Minibinder mutations against an Enterococcus Spx/MgsR family protein

The target is an Spx/MgsR family RNA polymerase-binding regulatory protein from Enterococcus.

Target sequence: MGNILYSFRQSKARDDVVNWLIENKIFYNERKISKYEPLRRIEIINFLKLSDNGFEDILKRNLKKIEIDGNVHLIDELSTNQMIDMIIMKPLLLKNPILINKKKIIAGFQSNNMGIFIPKEVRKIKLEDLL

Starting binder sequence: GLSFEEYLVASFGATPEQLERLGEAKREMERDAPDPREAFEIIFEPVSEFFDDDGPPPDVSGLDPESARVMRLLWLYLMGEPLTDEDYEAVRNL

Here is the predicted structure of the unmutated complex.
């Protein structure tokens, strides 16, 4: 599996990640999530497997409550499966974008951490160019 | 004060292409969106492009009160906050 960029809306953060990937010549495929191309449960489970800190890594910061069909839910009271169900219904609860491969995940644009997606072979070449 | 489009240029550097997409969304809302939530979501898509999820709410200084309210509601929608049908209808005033 190569690099997959999940985007949930057009944004500067999405553009910053894409521009970084292009500048570093890193190949990726973009999965644009919408009501016509919905996020699947298995994809959310995969995000959680790749995450060091689970939902904390992939949800927007400072979420306290969620409205669905007129009902308000406190995030702290949701089980794992309930939280996954809520994300399927409202993917915008996730940080945007989310970049993954087989081993790694970055949620949002993390300028200091994007380098984990540079292959070791490419990093070796860049160091030799500086020398 | 500034028009909504002028505000987007001044505050976010909106390009002509981004403003054209907003214009298309306004026409679609007026033509095809009797449902309040649908109308709101049509406007949300091009405007939300200017929001930073990790940043503070947008600074609405310089907007008239009604446009400022709409901008804040679009931000709250992005954050998952509950909105009423009255809130959703506010976008028709842009």
């Amino acid at each position: 599996m190569g690099n997959i960029l999940y985007s949930f809306r057009q944004s500067k953060a999405r553009d910053d990640v894409v521009n970084w990937l292009i500048e570093n010549k890193i190949f990726y495929n973009e999965r644009k999530i919408s009501k016509y191309e919905p996020l699947r449960r298995i994809e959310i489970i995969n995000f959680l497997k790749l995450s060091d800190n689970g939902f904390e890594d992939i949800l927007k910061r400072n979420l306290k409550k969620i409205e669905i069909d007129g009902n308000v839910h406190l995030i702290d009271e949701l089980s794992t499966n309930q939280m996954i169900d809520m994300i399927i219904m409202k993917p915008l609860l996730l940080k945007n974008p989310i970049l993954i491969n087989k081993k790694k995940i970055i949620a949002g644009f993390q300028s200091n951490n994007m380098g984990i997606f540079i292959p070791k072979e490419v990093r070796k070449i860049k160091l030799e160019d500086l020398l | 004060g500034l028009s909504f489009e002028e505000y987007l240029v001044a505050s976010f550097g909106a390009t002509p292409e981004q403003l054209e997409r907003l214009g298309e969304a306004k026409r679609e809302m007026e033509r095809d969106a009797p449902d309040p939530r649908e109308a709101f979501e049509i406007i949300f898509e091009p405007v939300s492009e200017f929001f930073d999820d990790d940043g503070p709410p947008p600074d609405v200084s310089g907007l008239d009160p009604e446009s400022a309210r709409v901008m804040r509601l679009l931000w709250l929608y992005l954050m998952g906050e509950p909105l009423t049908d009255e809130d959703y209808e506010a976008v028709r005033n842009l």

Every structure and binding outcome here comes from computation, and none has been measured in an experiment.

The first mutant carries D54E, in a binder loop where D54 only grazes target R61. Following this mutation, predicted binding is enhanced. E54 lies against R61 and makes a backbone hydrogen bond with it, so the extra methylene probably helps the acidic residue settle against the arginine. This mutant becomes the reference, the best design so far and the base for further mutations.

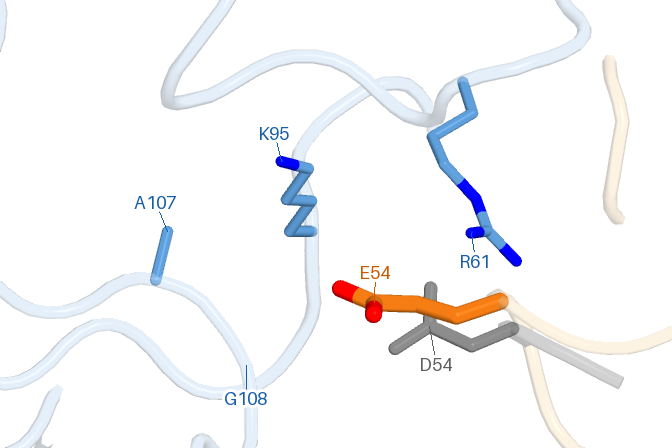
D54E near target R61 and K95, with the old side chain in gray, the new one in orange and target residues in blue. The close-ups each come from a single predicted structure, whose polar contacts are dashed; some don't hold up in repeat predictions, and the text doesn't count them.

M79Q changes a methionine in the binder's fourth helix that rests on target K60. Taken on its own, it appears to disfavor predicted binding. Q79 leaves K60 and only brushes target L63, while binder L78 trades its packing on K60 for a backbone hydrogen bond. The lysine's hydrocarbon stem probably prefers a nonpolar partner, and M79 stays.

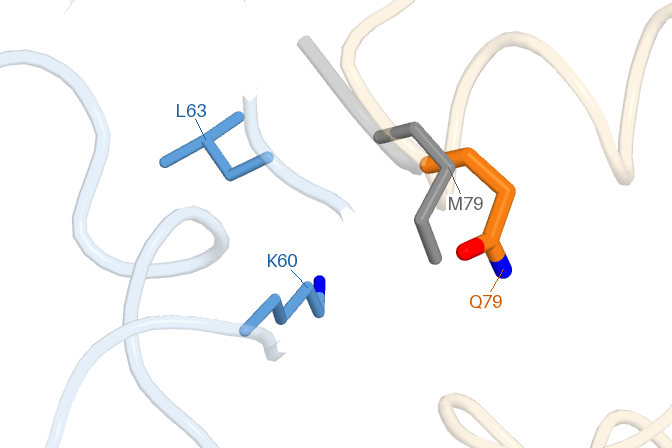
M79Q with target K60 and L63.

E49D shortens a glutamate in the binder's third helix that packs against target Q10. It renders the binder less sticky toward the target in the model. D49 keeps both the charge and the Q10 contact, so the contacts do not explain the decline. The reference is unchanged.

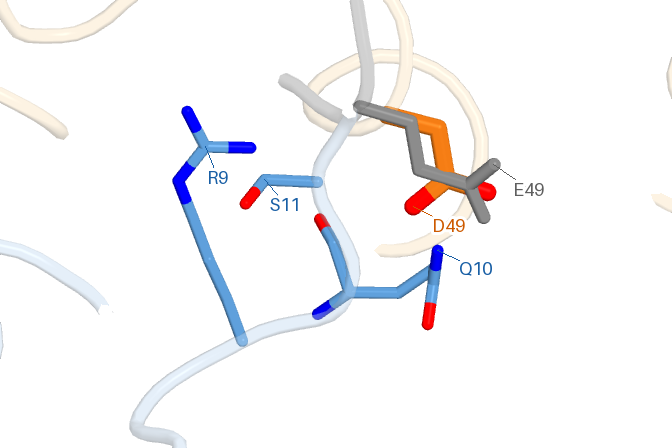
E49D with target R9, Q10 and S11.

E49N replaces the same glutamate, lying on target Q10, with a short neutral amide. Computed binding is reduced. N49 only skims target R9, Q10 and S11, which suggests that it is too short to hold this loop well. The mutation is dropped.

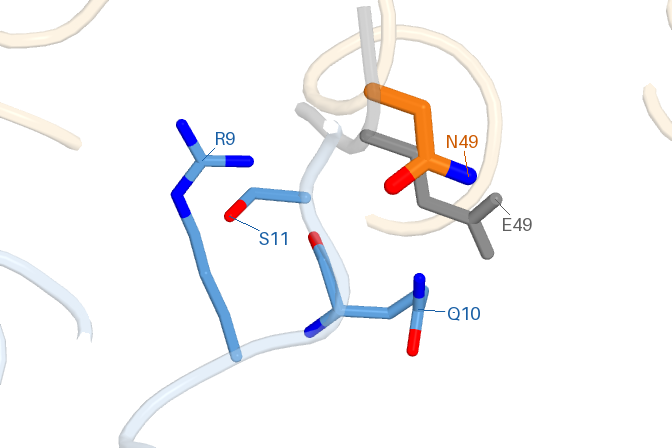
E49N with target R9, Q10 and S11.

S48H puts a ring in the binder's third helix, where S48 has a backbone hydrogen bond with target R9. By itself, it appears to disfavor predicted binding strongly. H48 keeps that bond, adds another and packs on R9, but the whole binder shifts. Binder D53 stops packing on target K60, while binder G55 and P82 pick up contacts with target R61 and K65. The ring may be too bulky for the original fit, and S48 is retained.

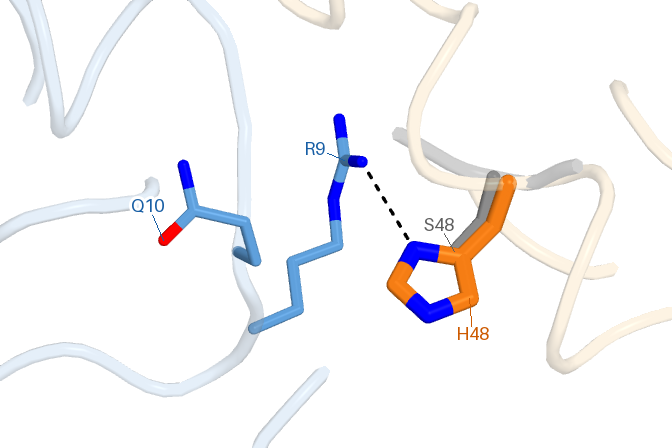
S48H with target R9 and Q10.

P82Y alters a binder loop proline that sits against target E67 and V72. The modelled binder is about as sticky as before. Y82 touches the same residues, so the larger ring seems to find nothing more to hold. The reference keeps P82.

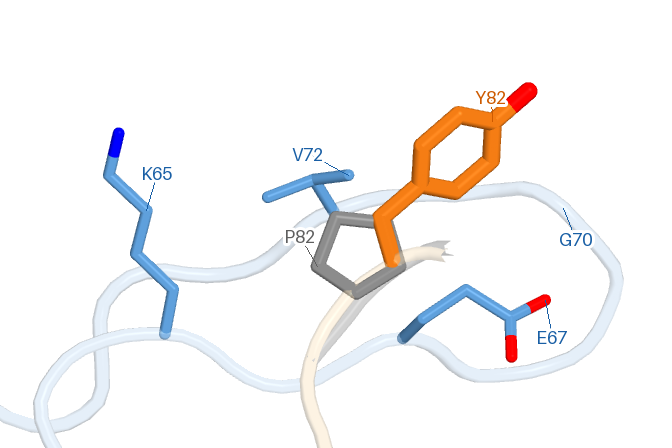
P82Y with target K65, E67, G70 and V72.

G80V adds a side chain to a binder loop glycine that has only glancing contact with target K65, I66, E67, K90 and L93. Following G80V, binding is predicted to improve. V80 packs against target I66, K90, L92 and L93, and binder L78 swaps packing on target K60 for a backbone hydrogen bond. Valine likely covers a largely hydrophobic patch that glycine leaves open. The reference now carries D54E and G80V.

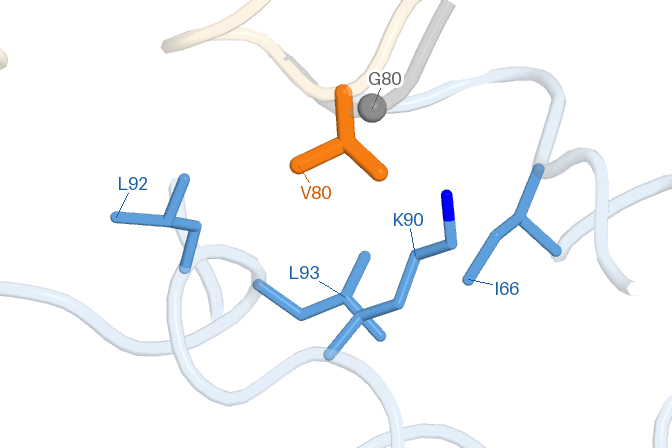
G80V with target I66, K90, L92 and L93.

L78K introduces a positive charge in the binder's fourth helix, where L78 lies on target R9 and has that backbone bond to K60. This mutation appears highly unfavorable for predicted binding. The mutant cannot be placed on the target with confidence, so its contacts are unknown. Repulsion from R9 and K60 is a plausible cause, as is the loss of leucine packing. L78 stays.

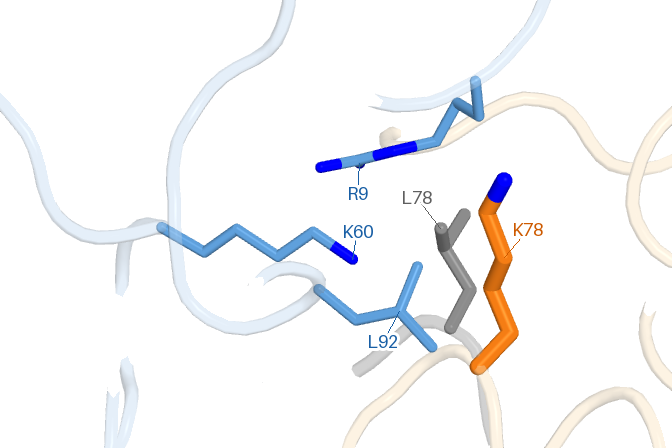
L78K with target R9, K60 and L92.

W75Y exchanges aromatic residues in the same binder helix, where W75 has no consistent contact with the target. It leaves the binder essentially no more or less sticky in the prediction. Y75 also makes no lasting contact, which probably explains the indifference. The mutation is not kept.

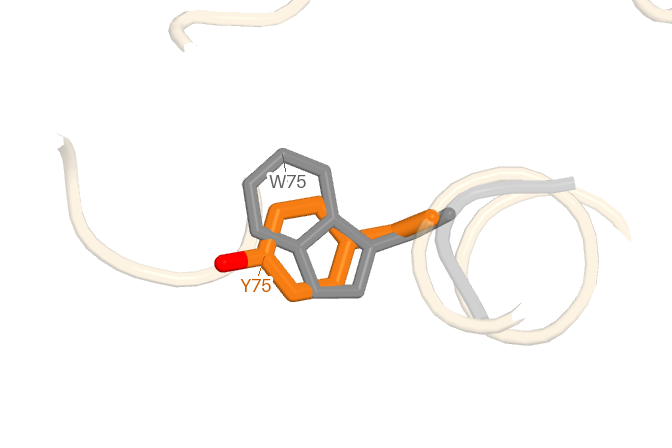
W75Y, with no target residue near enough to be drawn.

E49Y places an aromatic ring where the binder's glutamate packs against target Q10. Following E49Y, predicted binding is greatly enhanced. Y49 extends along target Q10 and S11 to K12 and D15 in the adjoining helix, with a hydrogen bond to D15 and a backbone-to-backbone bond with K12. Binder S48 also gains a further hydrogen bond to target R9. Tyrosine seems to fit because it combines a broad packing face with a hydroxyl at its far end. E49Y joins D54E and G80V in the reference.

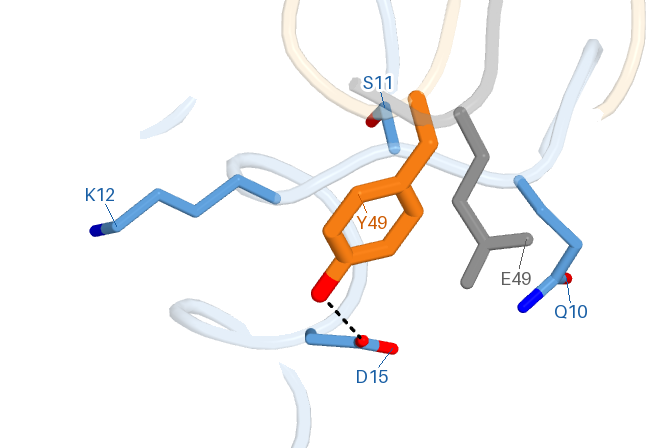
E49Y with target Q10, S11, K12 and D15.

Y49L substitutes leucine for the binder tyrosine spanning target Q10, S11, K12 and D15. Taken alone, it appears to disfavor computed binding sharply. L49 holds only Q10. Target R9 also loses its packing with binder F44 and its extra bond with S48, although binder P82 gains contact with target K65. Hydrophobicity alone seems insufficient here, and Y49 stays.

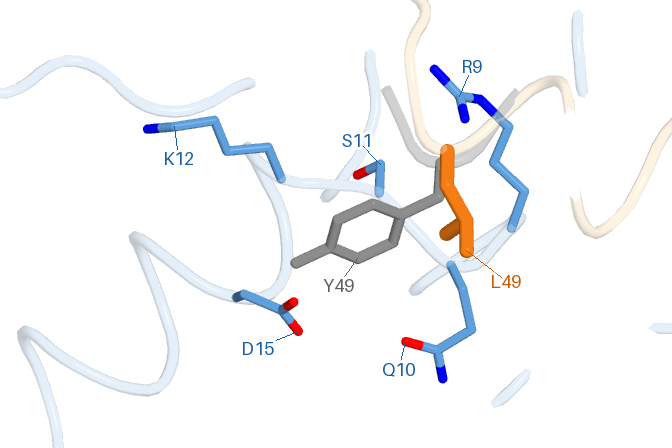
Y49L with target R9, Q10, S11, K12 and D15.

Y49R puts a long, positive side chain in place of that tyrosine, which hydrogen-bonds to target K12 and D15. The binder is predicted to be much less sticky. R49 packs on target Q10 and forms a salt bridge with D15, but gives up S11 and K12, and the same F44 and S48 contacts with target R9 disappear. A charge pair apparently cannot replace the ring's broad fit, so the reference stands.

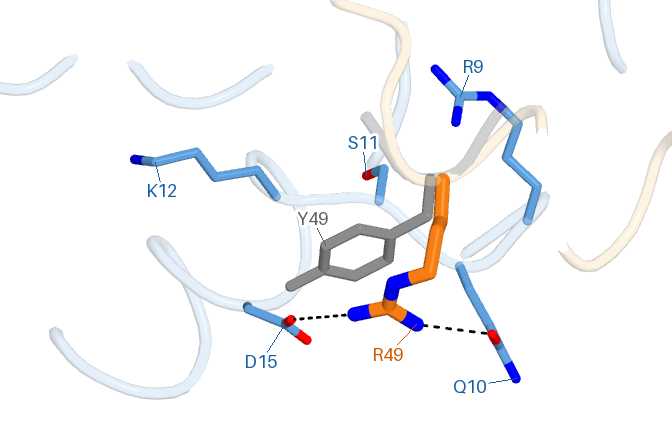
Y49R with target R9, Q10, S11, K12 and D15.

V80R changes the binder valine, which in the current reference sits on target K90, L92 and L93. With this mutation, modelled binding is reduced. R80 keeps the leucines but no longer packs on K90, and binder Y77 comes off target L92. A long, charged side chain is probably a poor match for a hydrophobic patch bordered by lysine. V80 is retained.

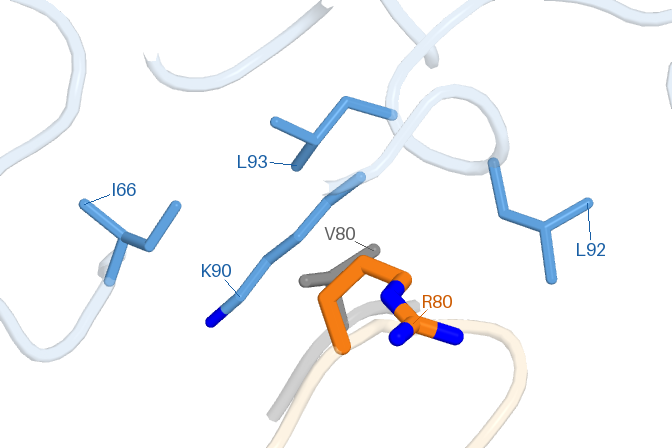
V80R with target I66, K90, L92 and L93.

V80K puts lysine in place of the same valine on target K90, L92 and L93. On its own, it appears to weaken predicted binding greatly. K80 still touches the leucines but brings its charge close to target K90. Binder Y77 loses target L92, and binder S48 loses its extra bond to target R9. Direct repulsion may be why lysine costs more than arginine. The mutation is dropped.

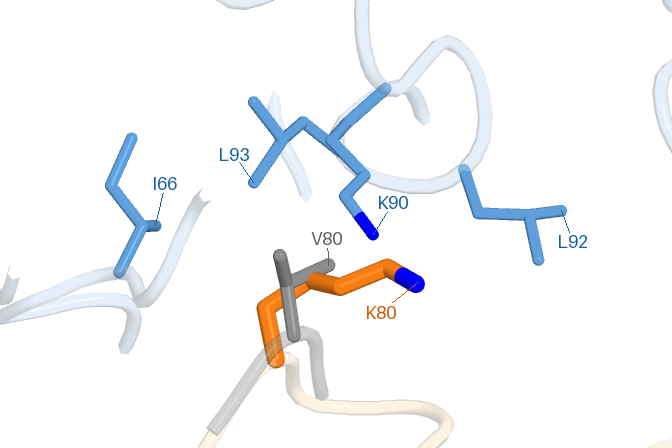
V80K with target I66, K90, L92 and L93.

E81Q removes the charge from a binder loop glutamate that makes only faint contact with target K65. It leaves the modelled binder roughly as sticky as the reference. Q81 hydrogen-bonds to the K65 backbone, and binder V80 gains a backbone-to-backbone bond with target E67. These bonds may merely replace bonds to water. E81 stays.

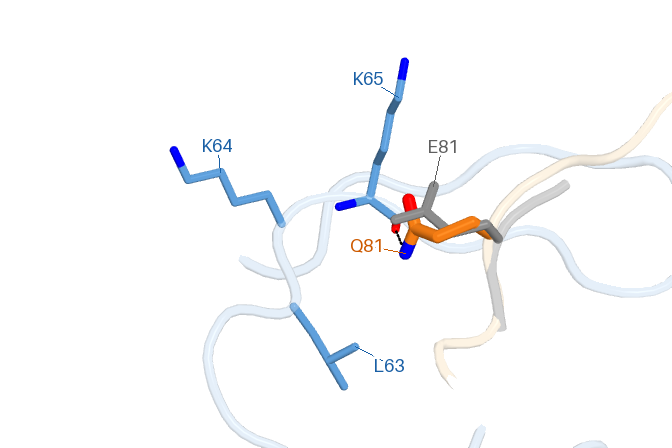
E81Q with target L63, K64 and K65.

E81K reverses the charge of that glutamate at the fringe of target K65. Following E81K, predicted binding is essentially unaltered. The bonds seen with glutamine appear again, from K81 to the K65 backbone and from binder V80 to target E67. Negative, neutral and positive residues fare alike, so charge seems to matter little here. The reference is unchanged.

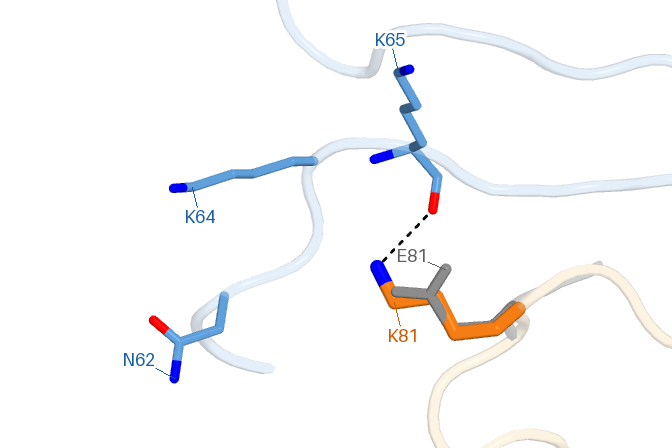
E81K with target N62, K64 and K65.

S48W enlarges the binder serine, which now holds target R9 through both a backbone and a further hydrogen bond. Taken on its own, it appears to disfavor predicted binding heavily. W48 packs on R9 but keeps only the backbone bond. Binder F44 loses target R9 and L92, and binder Y49 loses its backbone bond with target K12. As with histidine, the bulk probably disturbs neighboring contacts. S48 stays.

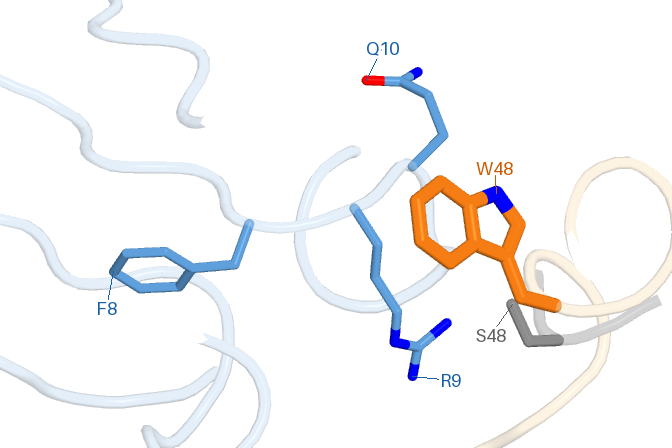
S48W with target F8, R9 and Q10.

Y49D puts a short acid in place of the binder tyrosine lying along target Q10, S11, K12 and D15. It renders the binder far less sticky in the prediction. D49 reaches only Q10, and binder F44 and S48 lose the same contacts with target R9 as in the leucine and arginine mutants. Aspartate likely lacks both the reach and the surface this site rewards, and it is not kept.

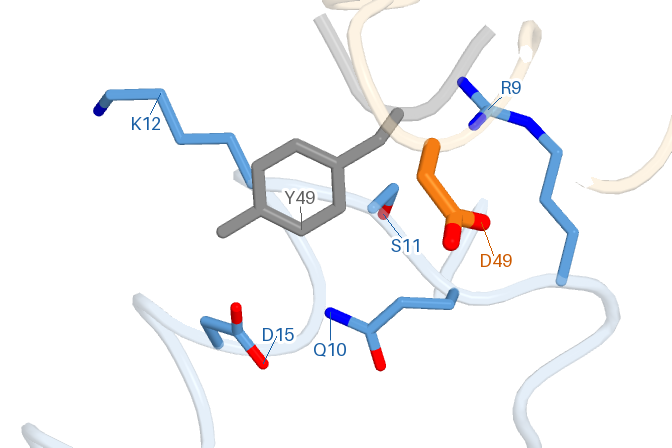
Y49D with target R9, Q10, S11, K12 and D15.

The best design overall carries E49Y, D54E and G80V. It is predicted to bind far better than the starting binder, and its interface is modelled with confidence.

Final binder sequence: GLSFEEYLVASFGATPEQLERLGEAKREMERDAPDPREAFEIIFEPVSYFFDDEGPPPDVSGLDPESARVMRLLWLYLMVEPLTDEDYEAVRNL

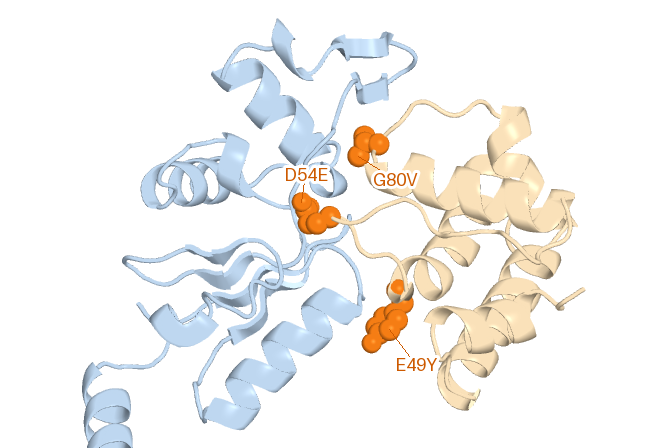
The final complex, with the target in pale blue, the binder in pale orange and the side chains that differ from the start as orange spheres.

The predictions favor a binder that surrounds target R9 and follows the chain on to D15. Binder F44, S48, F51, D53 and L78 all contact R9, with a small serine preferred over histidine or tryptophan at position 48. Position 49 does best with tyrosine, which packs from target Q10 to D15 and hydrogen-bonds along the way. Short polar residues, leucine and arginine all fall short there.

The target's basic residues are met with acids and nonpolar packing. Binder D53 forms salt bridges with target R9 and K60, and in the final model E54 pairs with target R61 and rests on K95. Binder L78 and M79 lie against K60 and are best left hydrophobic. A compact valine at binder position 80 suits target K90, L92 and L93, with binder F44 and Y77 also covering L92. Binder positions 75, 81 and 82 tolerate the substitutions tried, without predicted gain. The models argue against bulk at 48, lysine at 78, glutamine at 79 and positive charge at 80.